# Side-chain swaps in a minibinder against an Acidaminococcus helix-turn-helix regulator

The target is a helix-turn-helix transcriptional regulator from Acidaminococcus: MDPEDWKNFRDNMRYHRLKQGISIAAMGRIVGHSPGWVSATETGAYIRWPNTEELLAVSKALGLTLRQMIQPVPKGTVLYVTPYEADRGLENLEAIRKHKGLSKSSFAVLIDVTDSQYSNVSNGYNGFGIKTWWKIADALGMDLNILIGRKGNGL

The starting design is a 63-residue minibinder: MTEEEEEKEEKLDFAYESFADILEEVRERGGSVRSLEAVIRFYVPGVDEEELKEFVKDFAEFL

Predicted structure:
Amino acid sequence: MDPEDWKNFRDNMRYHRLKQGISIAAMGRIVGHSPGWVSATETGAYIRWPNTEELLAVSKALGLTLRQMIQPVPKGTVLYVTPYEADRGLENLEAIRKHKGLSKSSFAVLIDVTDSQYSNVSNGYNGFGIKTWWKIADALGMDLNILIGRKGNGL
Amino acid sequence: MTEEEEEKEEKLDFAYESFADILEEVRERGGSVRSLEAVIRFYVPGVDEEELKEFVKDFAEFL
């Protein structure tokens, strides 16, 4: 598999897993591997390439053909958020909350996260997972690329 | 699902979503298991000893 096809495969694995609501751990159980294997495969963060049987198991789990798996994901799809982008996203969420005149509790309800999750992430104890970033952007009706500072809009 | 179970699952998901960042930082620190434990504790504050052992076992396979 050439490098571009391999990159597209990894992107589609992550993209479609997230769209279908399959956690990293659940995906591991479906394909017969650890959660670490799933993460390493999606990111390309290990030295052993999946064999053909492993690639087919991923494709089957997602209901896609191998041909579909090697197509580029939709342009503008956010699959990873860097620490810098997460910080920008949090700054923008606070600006939006203040502009709407909402308390942190009311804003947490609006973006479909718990009070404790919003508080913990704001204090640096965790980060929002990528699925949560997708949900937040959808709840606000925003392009996630704008929210995390990849595209400028003057926020 | 209870609030406690949701928080635990989110913590696990964040750790595994941060997989590449954790491994890269550990490799920069010399790739030891001790370094791996320290980096995991930074990304997942409040991880208990049994959770940490499971993460180390899983992550170390890919160092």

The site has two main patches. One centres on the target helix carrying P35, G36, W37, S39 and A40, with I24, S34 and Y46 nearby. Because G36 and A40 are so small, binder side chains can lie close against this helix, and Y16 and F19 from binder helix 1 do so alongside D58 and F62 from helix 3. The other patch runs from target Y125 to I130, mostly in a loop, and meets binder F14, E17 and P45. Binder E7 adds a hydrogen bond to target S116.

All structures and effects described here come from computation, not from experiment. Each variant is built on and compared with the baseline, meaning the best design so far.

## Variant 1: Y16->V and L23->F

Together, Y16->V and L23->F in helix 1 are computed to be unfavorable. In the baseline, binder Y16 lies against target I24, P35 and G36 and makes a backbone hydrogen bond to S39, while binder L23 has no consistent contact. The variant cannot be placed reliably on the target, so there are no new contacts to read. Valine is probably too short to cover the surface under the tyrosine ring, although the added bulk at position 23 could also matter.

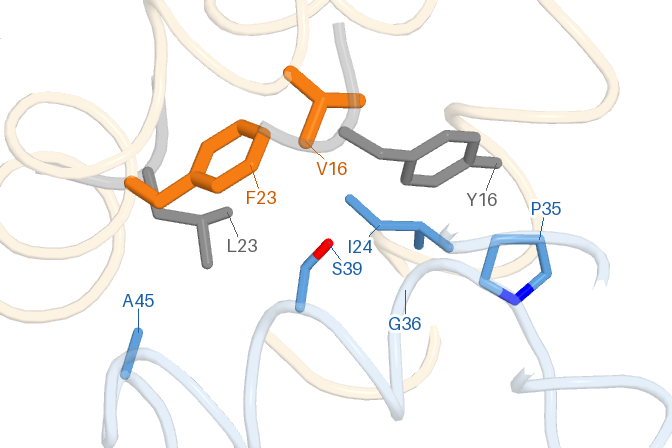
Y16->V and L23->F laid onto the baseline pose, with old side chains in gray, new ones in orange, and target I24, P35, G36, S39 and A45 in blue. These views use one predicted model apiece and draw its polar contacts as dashes; the discussion ignores those that don't recur across predictions.

## Variant 2: F14->Y and G46->R

With F14->Y in helix 1 and G46->R in a loop, predicted affinity is about unchanged. Binder F14 rests on target N126 and G127, and the tyrosine keeps only the G127 contact. The arginine forms a hydrogen bond to target N120, where glycine had no steady partner. These changes may cancel, or each may count for little. Neither is kept.

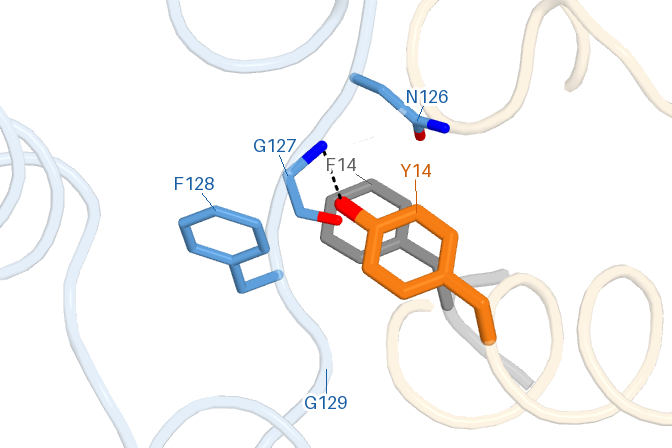
F14->Y beside target N126, G127, F128 and G129.

## Variant 3: Y16->I and D58->V

The modelled interaction gets weaker with Y16->I and D58->V, and no dependable binding geometry emerges. Binder D58, in helix 3, hydrogen-bonds to target S34 and the backbone of G36, which a valine side chain cannot do. Isoleucine keeps position 16 hydrophobic but lacks the flat ring that covers target I24, P35 and G36. Either loss could explain the result.

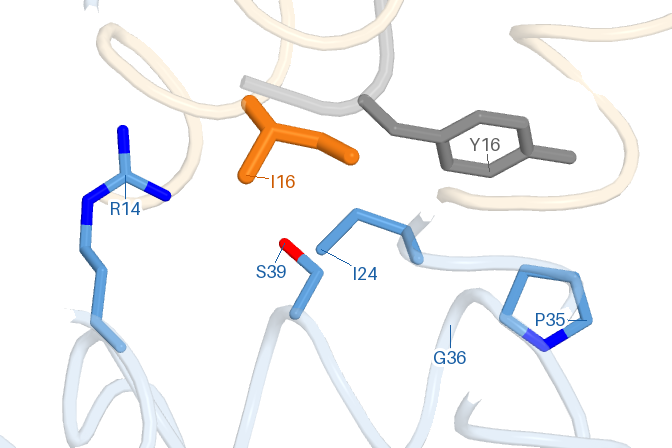
Y16->I with target R14, I24, P35, G36 and S39.

## Variant 4: F62->L

Predicted affinity falls with the single swap F62->L. From helix 3, binder F62 spreads across target G36, W37, A40 and Y46, whereas the leucine variant has no well-defined position on the target. Since leucine is also hydrophobic, the likely inference is that this patch needs the breadth or aromatic character of the ring.

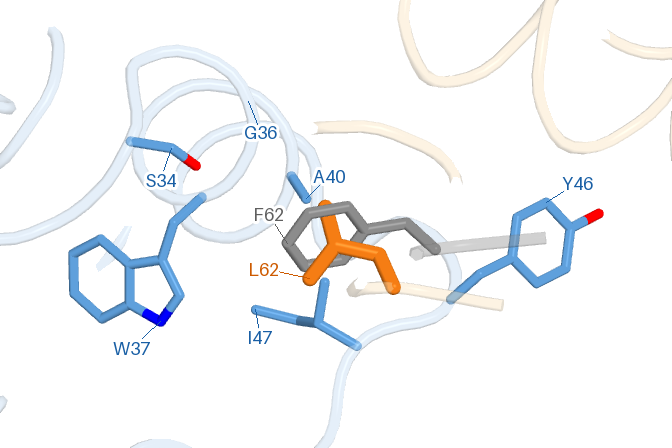
F62->L with target S34, G36, W37, A40, Y46 and I47.

## Variant 5: E17->P

E17->P, within helix 1, is computed to be unfavorable. Binder E17 sits against target G129 and I130 and hydrogen-bonds to the I130 backbone. With proline, the placement of the binder becomes uncertain. Proline cannot supply that side-chain bond and also tends to kink a helix, so the cost may come from the lost contact, from disturbing neighbours such as binder Y16, or from both.

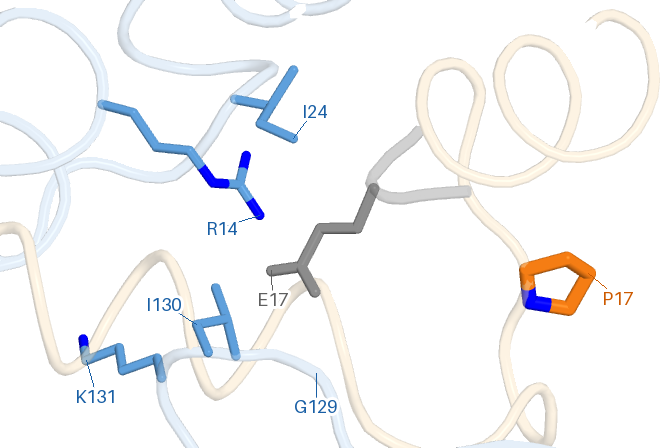
E17->P laid onto the baseline pose, near target R14, I24, G129, I130 and K131.

## Variant 6: L12->E and F14->Y

Pairing L12->E with F14->Y leaves the modelled interaction much as it was. Binder L12 has no steady contact, and glutamate there only grazes target A25. The tyrosine now lies on target G127 and F128 in place of N126 and G127. As in variant 2, position 14 seems to accept either ring, with no evident benefit from the hydroxyl. The baseline stays.

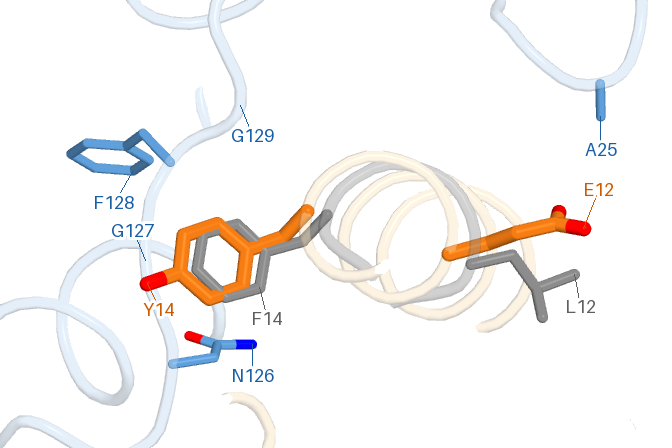
L12->E and F14->Y with target A25 and N126 to G129.

## Variant 7: G46->R

On its own, G46->R is computed to be roughly neutral. The arginine reaches from the binder loop to hydrogen-bond with target N120 and lean on Y125, contacts that glycine lacks in this baseline. Plausibly they only repay the cost of ordering and desolvating a long, charged side chain. The swap is not carried forward.

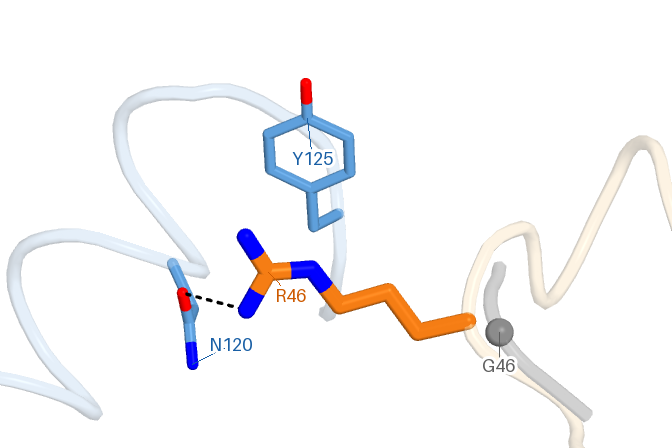
G46->R with target N120 and Y125.

## Variant 8: K11->I

Predicted affinity holds about level with K11->I in helix 1. The lysine has no consistent partner, and isoleucine merely brushes target N126. The new hydrophobic group probably buries too little surface to matter, and the starting design remains the baseline.

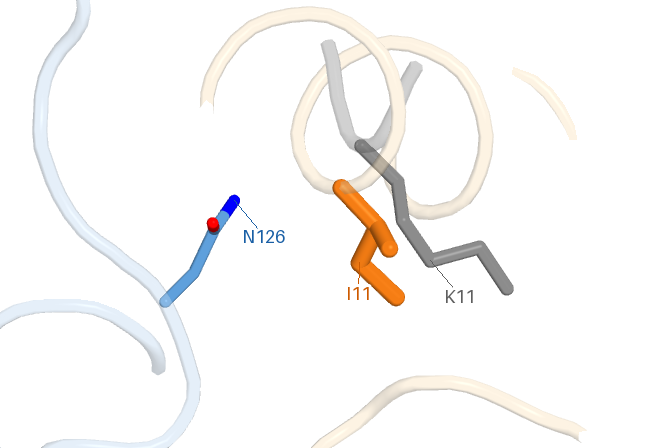
K11->I beside target N126.

## Variant 9: Y16->I and F19->Y

Combining Y16->I with F19->Y makes the modelled interaction weaker, and the variant has no trustworthy pose. Position 16 again loses its ring. Binder F19 lies against target G36, S39 and A40, where an added hydroxyl might be crowded or left without a partner. However, Y16->I also appears in unfavorable variant 3, so this result says little about tyrosine at 19 itself.

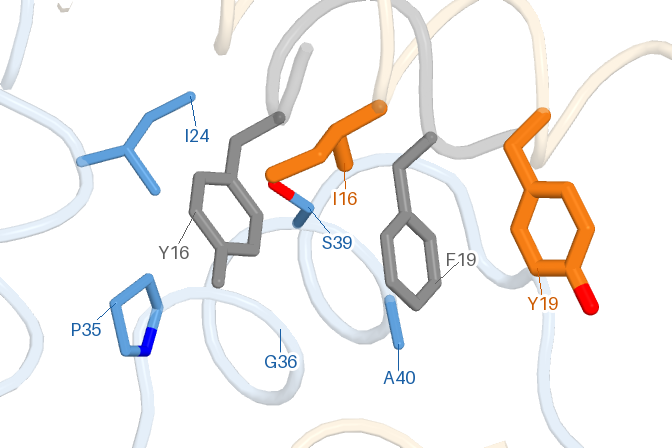
Y16->I and F19->Y laid onto the baseline pose, with target I24, P35, G36, S39 and A40.

## Variant 10: E3->S and Y16->K

E3->S with Y16->K is computed to be unfavorable. Binder E3, near the start of helix 1, only skims target S116, so suspicion falls mainly on position 16. Lysine there would bring a flexible, charged chain to the nonpolar surface of target I24, P35 and G36. The modelled complex is too uncertain to confirm that reading.

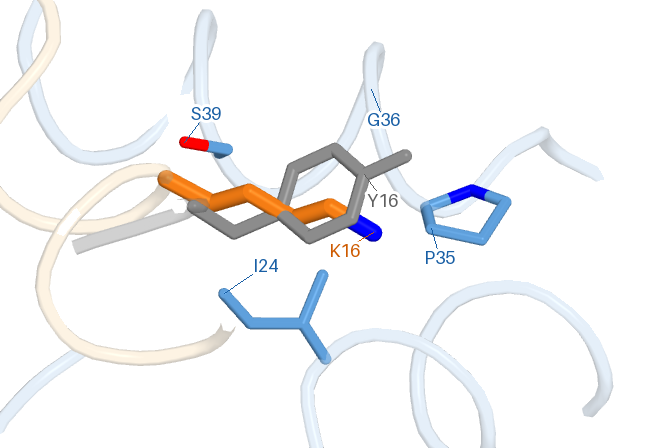
Y16->K with target I24, P35, G36 and S39.

## Variant 11: E7->Q and Y16->K

When E7->Q accompanies Y16->K, predicted affinity falls, again without a reliable binding geometry. Binder E7 hydrogen-bonds to target S116, and glutamine could in principle do the same. The lysine shared with variant 10 is the simpler explanation, although it is never tested alone.

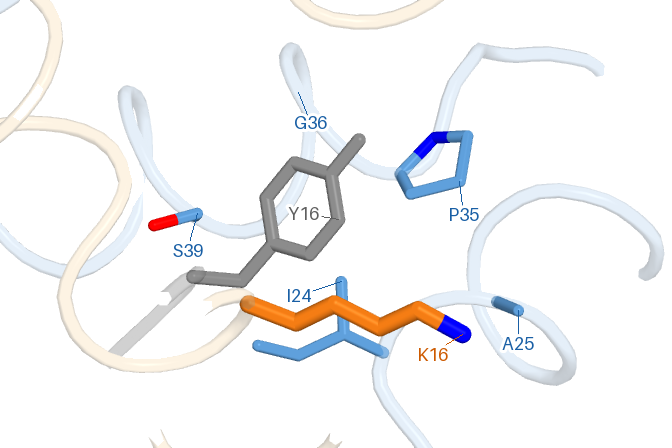
Y16->K with target I24, A25, P35, G36 and S39.

## Variant 12: F19->M

With F19->M in helix 1, the modelled interaction gets much stronger. Methionine rests on target G36, S39 and A40, just as phenylalanine does, so the identity of the partners does not explain the gain. A reasonable inference is better fit, since a slim, flexible side chain can follow this helix surface more closely than a rigid ring.

This variant becomes the baseline. Some peripheral contacts differ in its model, and the comparisons from here start from those.

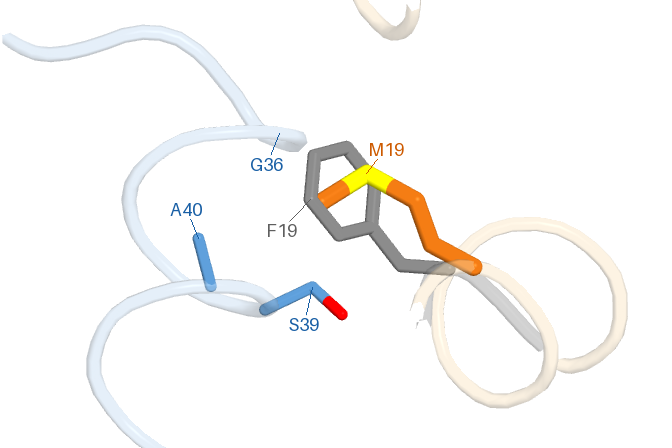
F19->M against target G36, S39 and A40.

## Variant 13: E7->L and K11->I

On the M19 baseline, E7->L with K11->I is computed to be unfavorable. Binder E7 here hydrogen-bonds to target T114 and S116, while leucine gives up those bonds and hardly reaches target N120. Isoleucine at 11 settles on target N126, which lysine only grazes.

Elsewhere, binder E10 gains a hydrogen bond to target Q117, binder F14 a contact with target N126, and binder E17 a salt bridge with target R14, but binder E9 and D13 both lose target S23. Because K11->I was neutral on the earlier baseline, losing the polar group at 7 is the likelier cause.

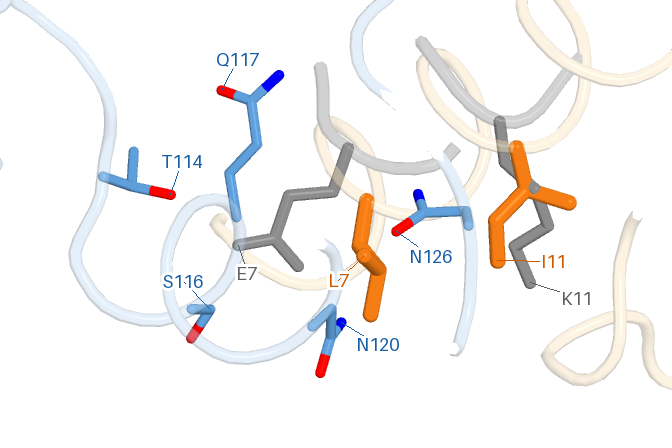
E7->L and K11->I with target T114, S116, Q117, N120 and N126.

## Variant 14: V44->F

The loop swap V44->F makes little difference to predicted affinity. Valine has glancing contact with target Y125 and N126, and phenylalanine still only brushes Y125. Binder F14 picks up target N126 while binder F62 loses target Y46. The larger side chain apparently finds no pocket to fill, and it is not kept.

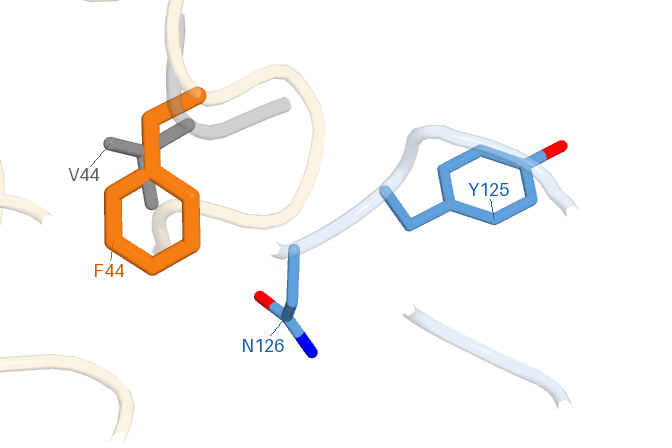
V44->F near target Y125 and N126.

## Variant 15: G46->R

When G46->R is made on the M19 baseline, the modelled interaction gets weaker. In this baseline, binder G46 forms a backbone-to-backbone hydrogen bond with target Y125. Arginine loses it and makes only marginal contact with target N120 and Y125, and a new salt bridge from binder E17 to target R14 evidently does not compensate.

Glycine may permit a close backbone approach that arginine hinders. That would also fit the neutral results in variants 2 and 7, whose baseline had no such steady bond to lose.

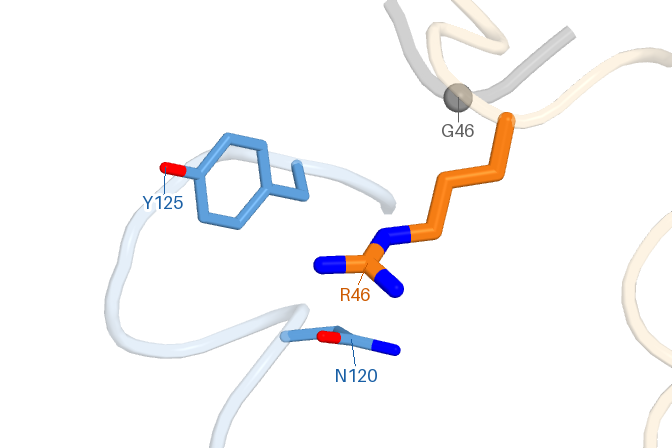
G46->R beside target N120 and Y125.

## Variant 16: D13->E and E24->K

With D13->E and E24->K, both in helix 1, predicted affinity rises. Binder D13 touches target S23 and hydrogen-bonds to the backbone of target I24. Glutamate keeps these contacts, packs against target I24 as well, and forms a salt bridge with target R17, while binder E9 loses its hold on target S23.

Binder position 24 has no steady contact before or after. The extra reach of glutamate at 13 is thus the likely source of the gain, though no variant separates the two swaps. Both are carried forward.

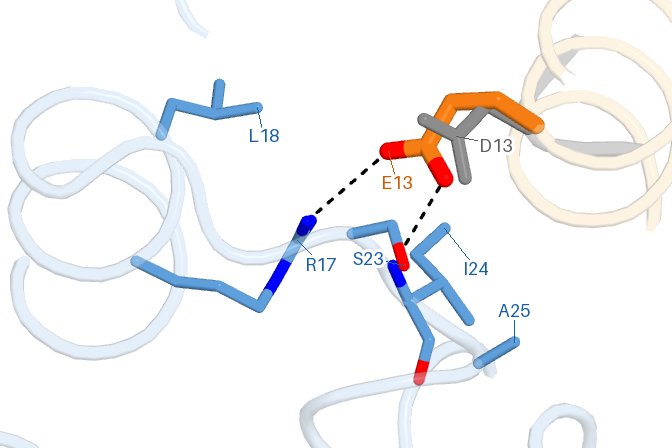
D13->E with target R17, L18, S23, I24 and A25.

## The final design

The best design is variant 16, which carries D13->E, F19->M and E24->K: MTEEEEEKEEKLEFAYESMADILKEVRERGGSVRSLEAVIRFYVPGVDEEELKEFVKDFAEFL

Its modelled interaction is much stronger than that of the starting design, and its interface is predicted with confidence.

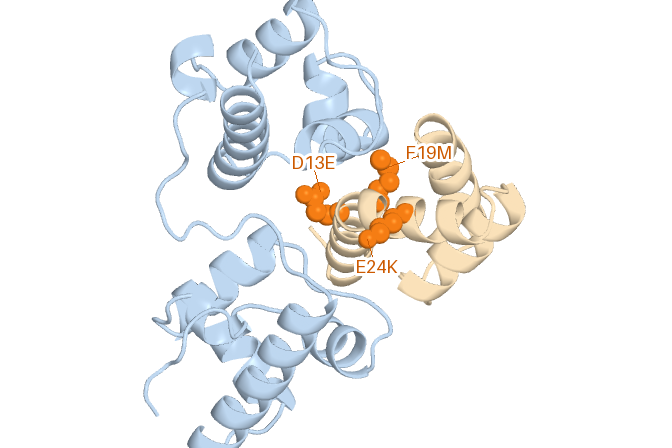
The final complex, with the target in pale blue, the binder in pale orange, and the side chains that differ from the start as orange spheres.

## What this target wants from a binder

The predictions favor close nonpolar packing around target G36 and A40, with a different shape at each binder position. Methionine is much preferred to phenylalanine at 19, whereas phenylalanine is preferred to leucine at 62. Tyrosine looks worth keeping at 16, since every variant with valine, isoleucine or lysine there is computed to be unfavorable, although each carries a second swap.

Around this core, the favored designs use acidic side chains. Binder E13 reaches target R17 and the I24 backbone, binder E17 meets the target I130 backbone, binder D58 bonds to target S34 and G36, and binder E7 to target S116. In the final model, binder E10 also bonds to target Q117, T132 and G129, though no swap tests it. Against the target loop, either phenylalanine or tyrosine seems to serve at binder position 14, and glycine is favored at 46 once its backbone pairs with target Y125.

The predictions argue against proline at 17 and, less directly, against hydrophobic replacements at 7 or 58. They show no gain from extra hydrophobic surface at the rim positions 11 and 44. What they favor most is adjusting the shape or reach of side chains that already face the target.